The target is a metal dependent phosphohydrolase from Methylobacterium.

Target sequence: MMTSADAKAFARVQHAGQADRAGAPYIEHLERVAAAAEMRARHAQQAGLDLDPEAVAQAAWLHDVIEDTGTTADDLRRLGYATPVIEMVELLTKPPGHQTYEERIATIIDSGNLGAILIKLSDNEDNNDPVRGLPEGSERLTAQYTASMVRLHRAAAALGYSGP

Starting nanobody, numbered sequentially along the chain: EVQLVESGGGVVQPGGSLRLSCAASGFTSSINILYWYRQAAGIERELIASITSDGDTFYVDSVKGRFTISRDNSENTMYLQMNSLRAEDTGLYYCAARLRGSTRGLGGADYWGQGTLVTVSS

This is the structural model for those sequences.
Amino acid sequence: MMTSADAKAFARVQHAGQADRAGAPYIEHLERVAAAAEMRARHAQQAGLDLDPEAVAQAAWLHDVIEDTGTTADDLRRLGYATPVIEMVELLTKPPGHQTYEERIATIIDSGNLGAILIKLSDNEDNNDPVRGLPEGSERLTAQYTASMVRLHRAAAALGYSGP
Amino acid sequence: EVQLVESGGGVVQPGGSLRLSCAASGFTSSINILYWYRQAAGIERELIASITSDGDTFYVDSVKGRFTISRDNSENTMYLQMNSLRAEDTGLYYCAARLRGSTRGLGGADYWGQGTLVTVSS
Repeated sequence: MMTSADAKAFARVQHAGQADRAGAPYIEHLERVAAAAEMRARHAQQAGLDLDPEAVAQAAWLHDVIEDTGTTADDLRRLGYATPVIEMVELLTKPPGHQTYEERIATIIDSGNLGAILIKLSDNEDNNDPVRGLPEGSERLTAQYTASMVRLHRAAAALGYSGP
Repeated sequence: EVQLVESGGGVVQPGGSLRLSCAASGFTSSINILYWYRQAAGIERELIASITSDGDTFYVDSVKGRFTISRDNSENTMYLQMNSLRAEDTGLYYCAARLRGSTRGLGGADYWGQGTLVTVSS
């Protein structure tokens, strides 16, 4: 049975040498996102929603491996990740072709997948964190993330989520 | 370009140990991730362990606690220490490399060795 520690180890290897927009190792972004998403999933579970915080933590660690490292959904399946984890990762991966950020957020919301919604909320929260020292001229991205966080939180609330 | 040469395969009894080596040559500074894969008869090649240039490792569940991957950057050599070997570990073991910036997935590493055979039998 794959664990969040296994997902962390795999992500650390696959994202080796990658940096975020602020130049920090990409794995550090993933660690913060996984912690925030797991905390949100625990809120959901404690409120009686059908969401497994362990599966959410695994998907959060893995959420960019398909997009950024050439890993496929079939690779994750062969490694032994459960279907719910892979489904969240696929929802969080840009499809081939053109898609605006707004359309990407809409697709995630329309899925009704609370785990994917909470991971994306946590991802946007980390991307929008002023403590990270984002590059000068990031104001458009900041506005974009702020707007999508409101949409994602409202969508989670519509599914019964009452956490932060 | 990179060349990868495996060695250390052989015949061993269940419960035994083997140490595989993978010597890298050529443009080795571009190697980002080194992998060990294995292929049993009649099935697809499967990842079993990986290691980055910084020493971060990943193991699939079936080898965890029994196999140890390591690398010596000064000799451009990767190792796989295999302990507590089982019959199901029998197969052709490949070294593979993914270069910095590669877009290949797990099944399509940039360079592959020719493989070294490990047979676990009584």

All structures and binding outcomes here are computed predictions, with no measurements behind them.

## Round 1: G107->L

Predicted affinity after G107->L stands far below that of the starting nanobody, which remains the running best. G107, in the binder's CDR3, only grazes target D75, and with leucine there the complex cannot be modelled reliably. The loop may need glycine's flexibility or small size in this background.

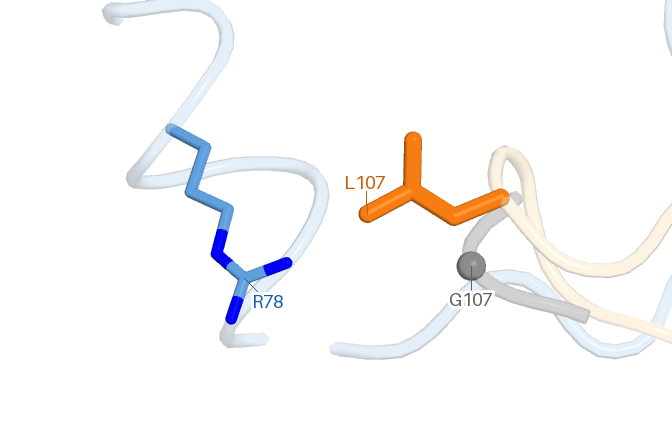
G107->L near target R78, with the old residue in gray, the new one in orange and the target in blue. The close-ups each come from a single predicted structure, whose polar contacts are dashed; the discussion ignores those that don't recur across predictions.

## Round 2: T52->S

Introduced into the running best, T52->S produces a gain in predicted binding and is kept. In CDR2, threonine rests against target V13 and A16, while serine, a methyl group smaller, hardly reaches them. Nearby, binder D56 gains a salt bridge to target R12, so trimming the side chain may let the loop settle more favorably.

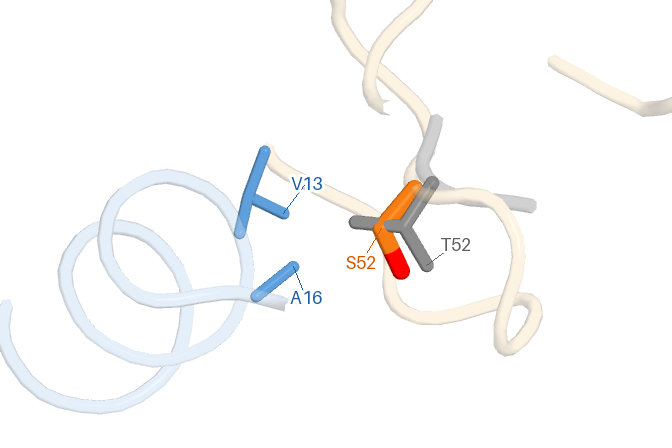
T52->S beside target V13 and A16.

## Round 3: G107->L and A109->N

In the variant with G107->L and A109->N, modelled recognition of the target is better, and both mutations carry forward. Neither CDR3 position held a steady contact just beforehand. Now L107 leans on target R78 and binder L106 gains a backbone hydrogen bond to target D75, while N109 has no lasting partner. Since round 1, both S52 and N109 have arrived, so either could explain why leucine now fits.

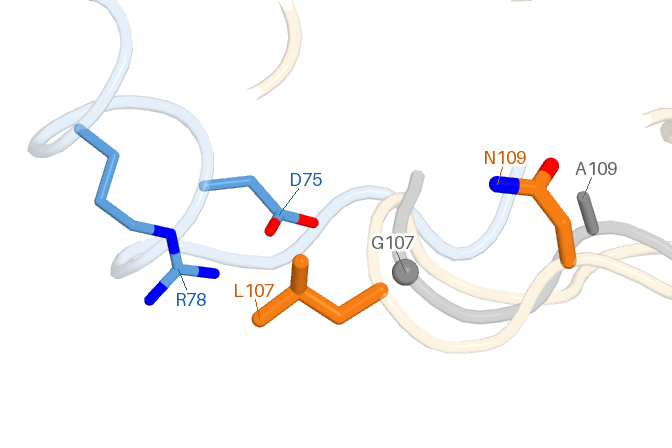
G107->L and A109->N with target D75 and R78.

## Round 4: S52->R

Expected affinity after S52->R falls far below that of the running best. There, binder S52 sits against target V13, whereas the arginine variant finds no convincing binding mode. A long, charged side chain probably has no room against this small hydrophobic patch.

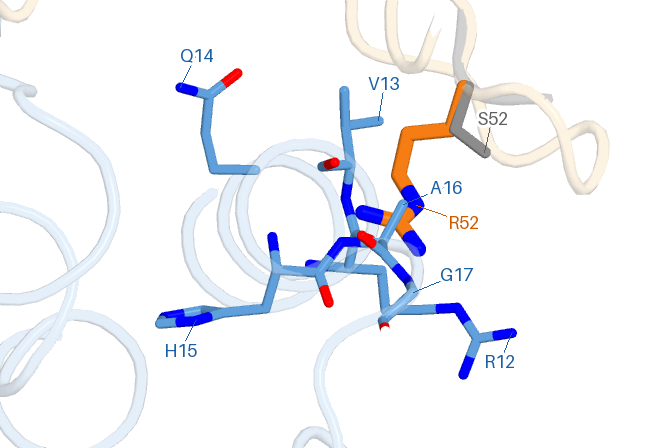
S52->R laid onto the earlier pose, with target residues R12 through G17.

## Round 5: S52->F

Placed in the running best, S52->F produces a large loss in computed binding. Serine's contact with target V13 gives way to an uncertain placement of the whole binder. Phenylalanine suits valine chemically, so bulk is the likelier problem.

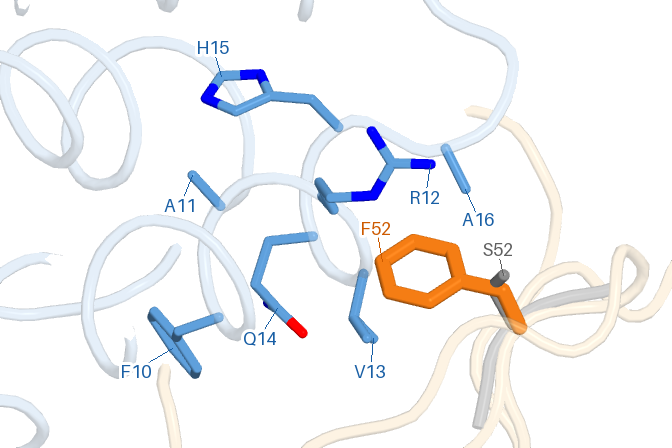
S52->F laid onto the earlier pose, with target residues F10 through A16.

## Round 6: R98->Q

In the R98->Q variant, predicted recognition is essentially intact, but without a gain the running best keeps arginine. R98 in CDR3 hydrogen bonds to the backbone of target T69, which the shorter glutamine only brushes. That bond apparently contributes little in this design.

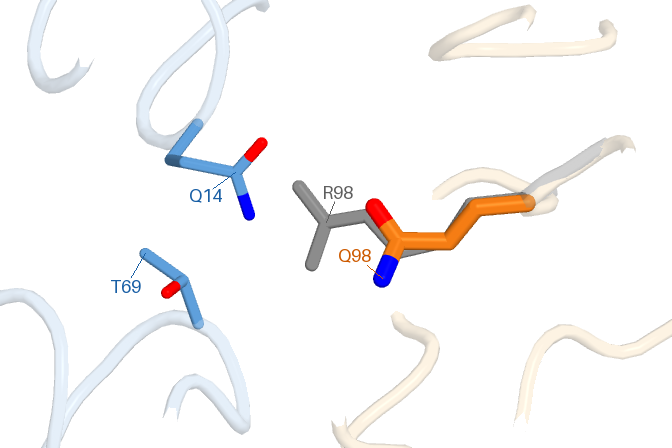
R98->Q near target Q14 and T69.

## Round 7: G105->L

Modelled affinity after G105->L stands far below that of the running best. G105 in CDR3 makes a backbone-to-backbone hydrogen bond with target G70, and the leucine variant has no dependable pose. Where two backbones come this close, a projecting, branched side chain may be hard to accommodate.

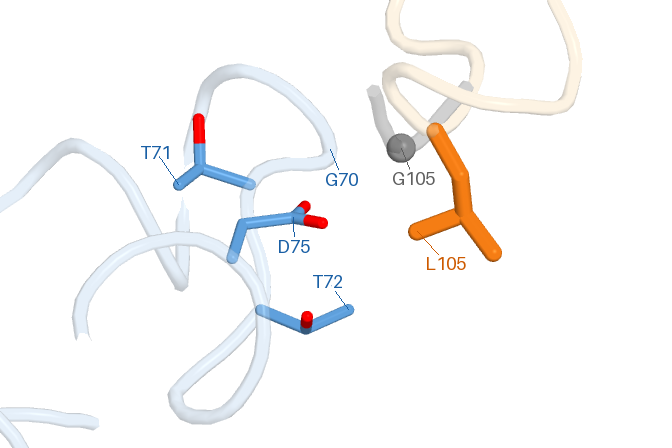
G105->L beside target G70, T71, T72 and D75.

## Round 8: D56->Y and L106->K

Introduced together, D56->Y and L106->K produce a loss in predicted binding against the running best. In CDR2, tyrosine still lies against target R12 but cannot make aspartate's salt bridge. In CDR3, lysine gives up leucine's packing against target F10 and D75 and its backbone hydrogen bond to D75.

The backbone of K106 pairs with target G70 instead, binder G105 loses that bond, and binder L107 leaves target R78. Losing either the charge pair or the hydrophobic contact could hurt, and this round cannot separate them.

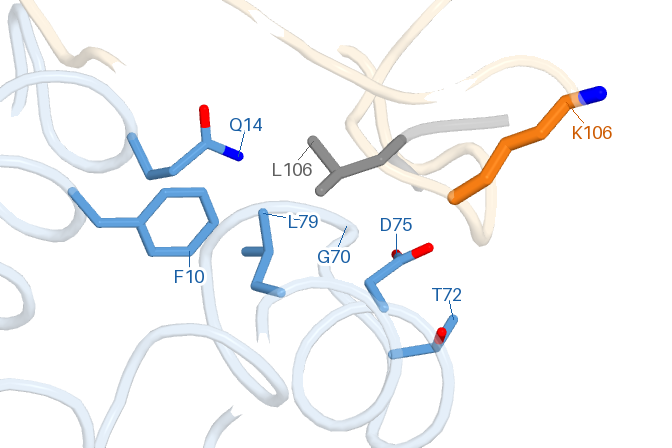
L106->K with target F10, Q14, G70, T72, D75 and L79.

## Round 9: D56->P

In the D56->P variant, computed recognition is poorer than in the running best. Proline keeps contact with target R12 but loses the salt bridge. The missing charge is a plausible cause, although proline also constrains the CDR2 backbone.

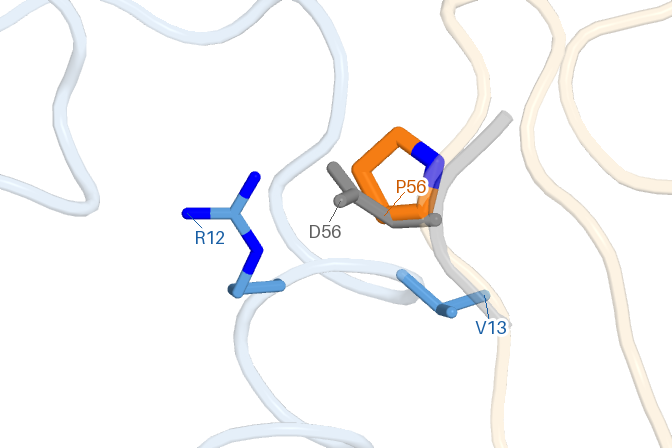
D56->P beside target R12 and V13.

## Round 10: G105->P

Predicted affinity after G105->P stands above that of the running best, so proline is kept. Glycine's hydrogen bond to target G70 is replaced by packing against target T72, and contacts change along CDR3. Binder T103 now rests on target T69, binder R104 pairs backbones with T69, and binder L106 reaches target L79, while binder L107 loses target R78.

Unlike the leucine tried here, proline folds back onto its own backbone, and it may hold the loop in a shape that suits its neighbors.

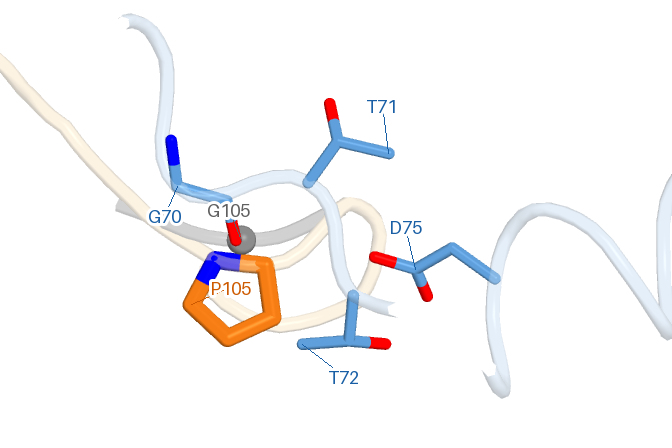
G105->P beside target G70, T71, T72 and D75.

## Round 11: D56->E

Introduced into the running best, D56->E produces a large loss in expected binding. Glutamate keeps the negative charge, yet it loses the salt bridge and scarcely meets target R12. The binder also shifts, and its R98 loses the hydrogen bond to target T69. The charge pair seems to depend on aspartate's shorter reach.

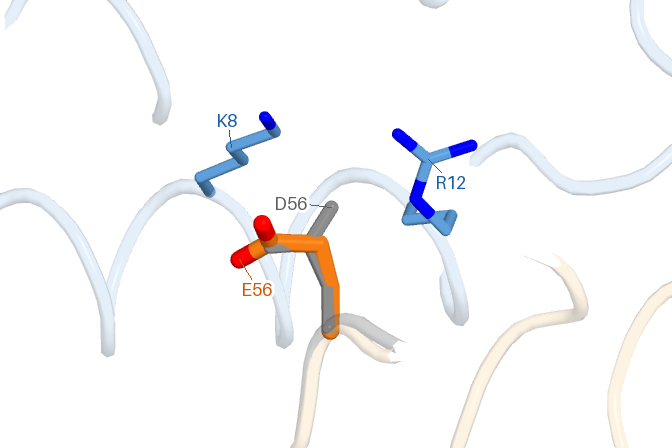
D56->E near target K8 and R12, with the old binder laid onto the new pose.

## Round 12: N32->D and T103->I

With N32->D and T103->I, modelled recognition is far poorer than in the running best. Beforehand, N32 in CDR1 hydrogen bonds to the backbone of target A16, and T103 in CDR3 touches target T69. Afterwards, no reliable complex emerges. Aspartate lacks asparagine's hydrogen bond donor, and isoleucine is bulkier and less polar than threonine, so either could be responsible.

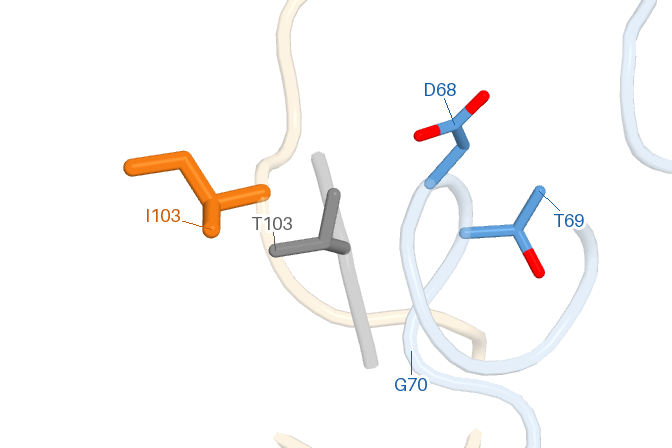
T103->I laid onto the earlier pose, with target D68, T69 and G70.

## Round 13: D56->S

Computed affinity after D56->S stands below that of the running best. Serine still touches target R12, but the salt bridge is gone. Because serine lacks proline's backbone constraint, this strengthens the case that the charge pair itself matters.

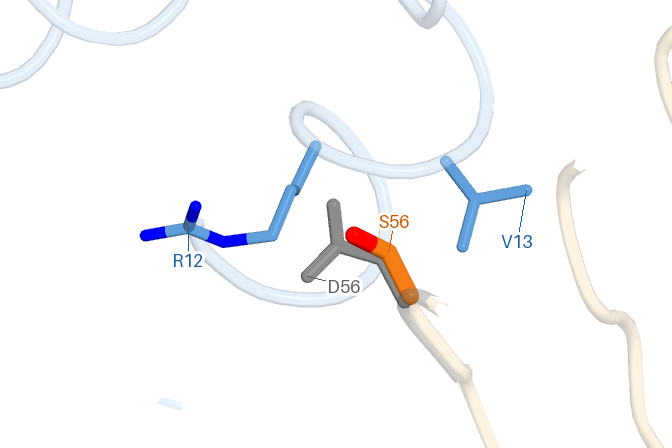
D56->S beside target R12 and V13.

## Round 14: S52->I

Added to the running best, S52->I produces a large loss in predicted binding. Isoleucine presses against target V13 and A16, which serine only skims, so the contacts alone do not explain the loss. Crowding would fit, since every larger residue tried here fares worse than serine.

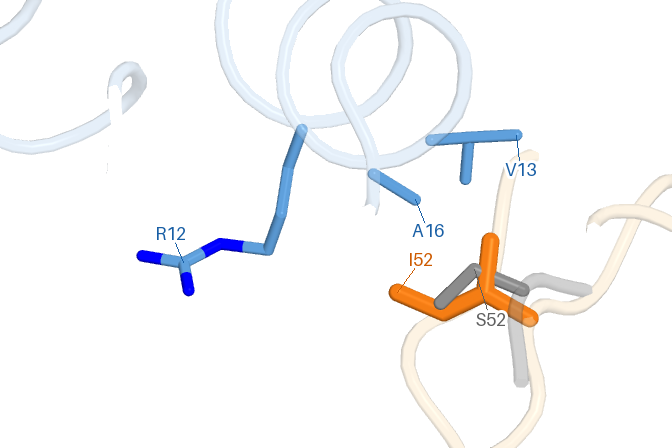
S52->I with target R12, V13 and A16.

## Round 15: Y35->T and F58->L

In the variant with Y35->T and F58->L, expected recognition is far poorer than in the running best. Y35 in CDR1 hydrogen bonds to target Q14, and F58 in CDR2 nestles among target A9, F10 and L79. With both rings gone, the binder cannot be placed with confidence. The smaller side chains probably fall short of these partners, though neither mutation is tested alone.

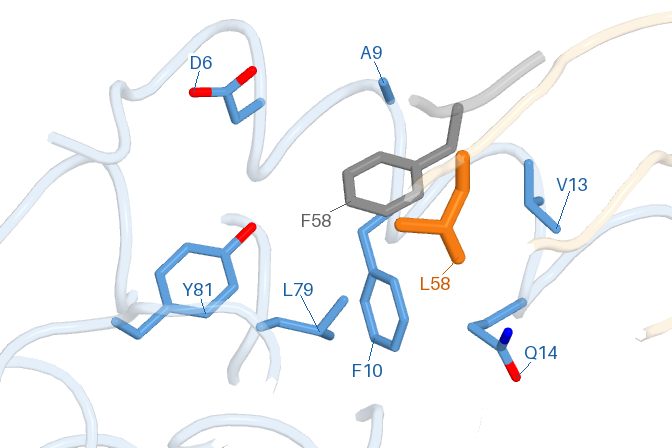
F58->L among target residues including A9, F10 and L79.

## The resulting design

The overall best is the round 10 design, carrying T52->S, G105->P, G107->L and A109->N. It is predicted to bind far better than the start, with a confidently modelled interface.

Final sequence: EVQLVESGGGVVQPGGSLRLSCAASGFTSSINILYWYRQAAGIERELIASISSDGDTFYVDSVKGRFTISRDNSENTMYLQMNSLRAEDTGLYYCAARLRGSTRPLLGNDYWGQGTLVTVSS

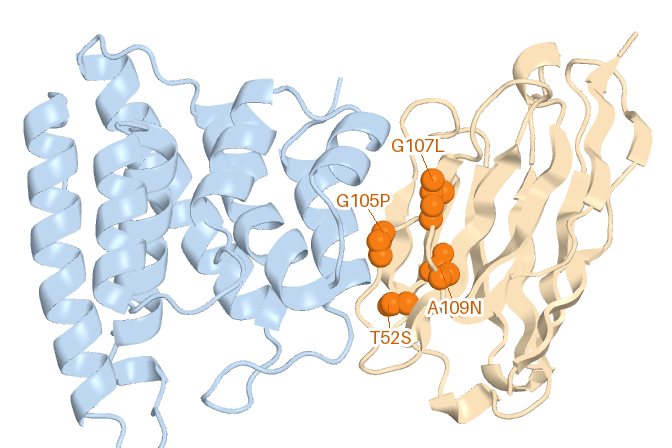
The final complex, with the target pale blue, the binder pale orange and the mutated side chains as orange spheres.

## What this target wants

In CDR2, the predictions favor a small serine at 52, facing target V13 and A16, and aspartate at 56 to pair with target R12. In CDR3, they favor proline at 105 against target T72, with binder T103 and R104 along target T69. L107 and N109 are supported only as a pair, and position 98 tolerates glutamine in the design where it is tried.

Binder F58 and L106 supply hydrophobic contact with target F10 and L79, while binder N32 and Y35 hydrogen bond to target A16 and Q14. All four look worth keeping, though each is changed only in a double mutant. Framework E44 and K64 form salt bridges with target R78 and D6, and their importance is untested.

The predictions argue against bulk at 52, leucine at 105, and either removing or lengthening the acidic side chain at 56.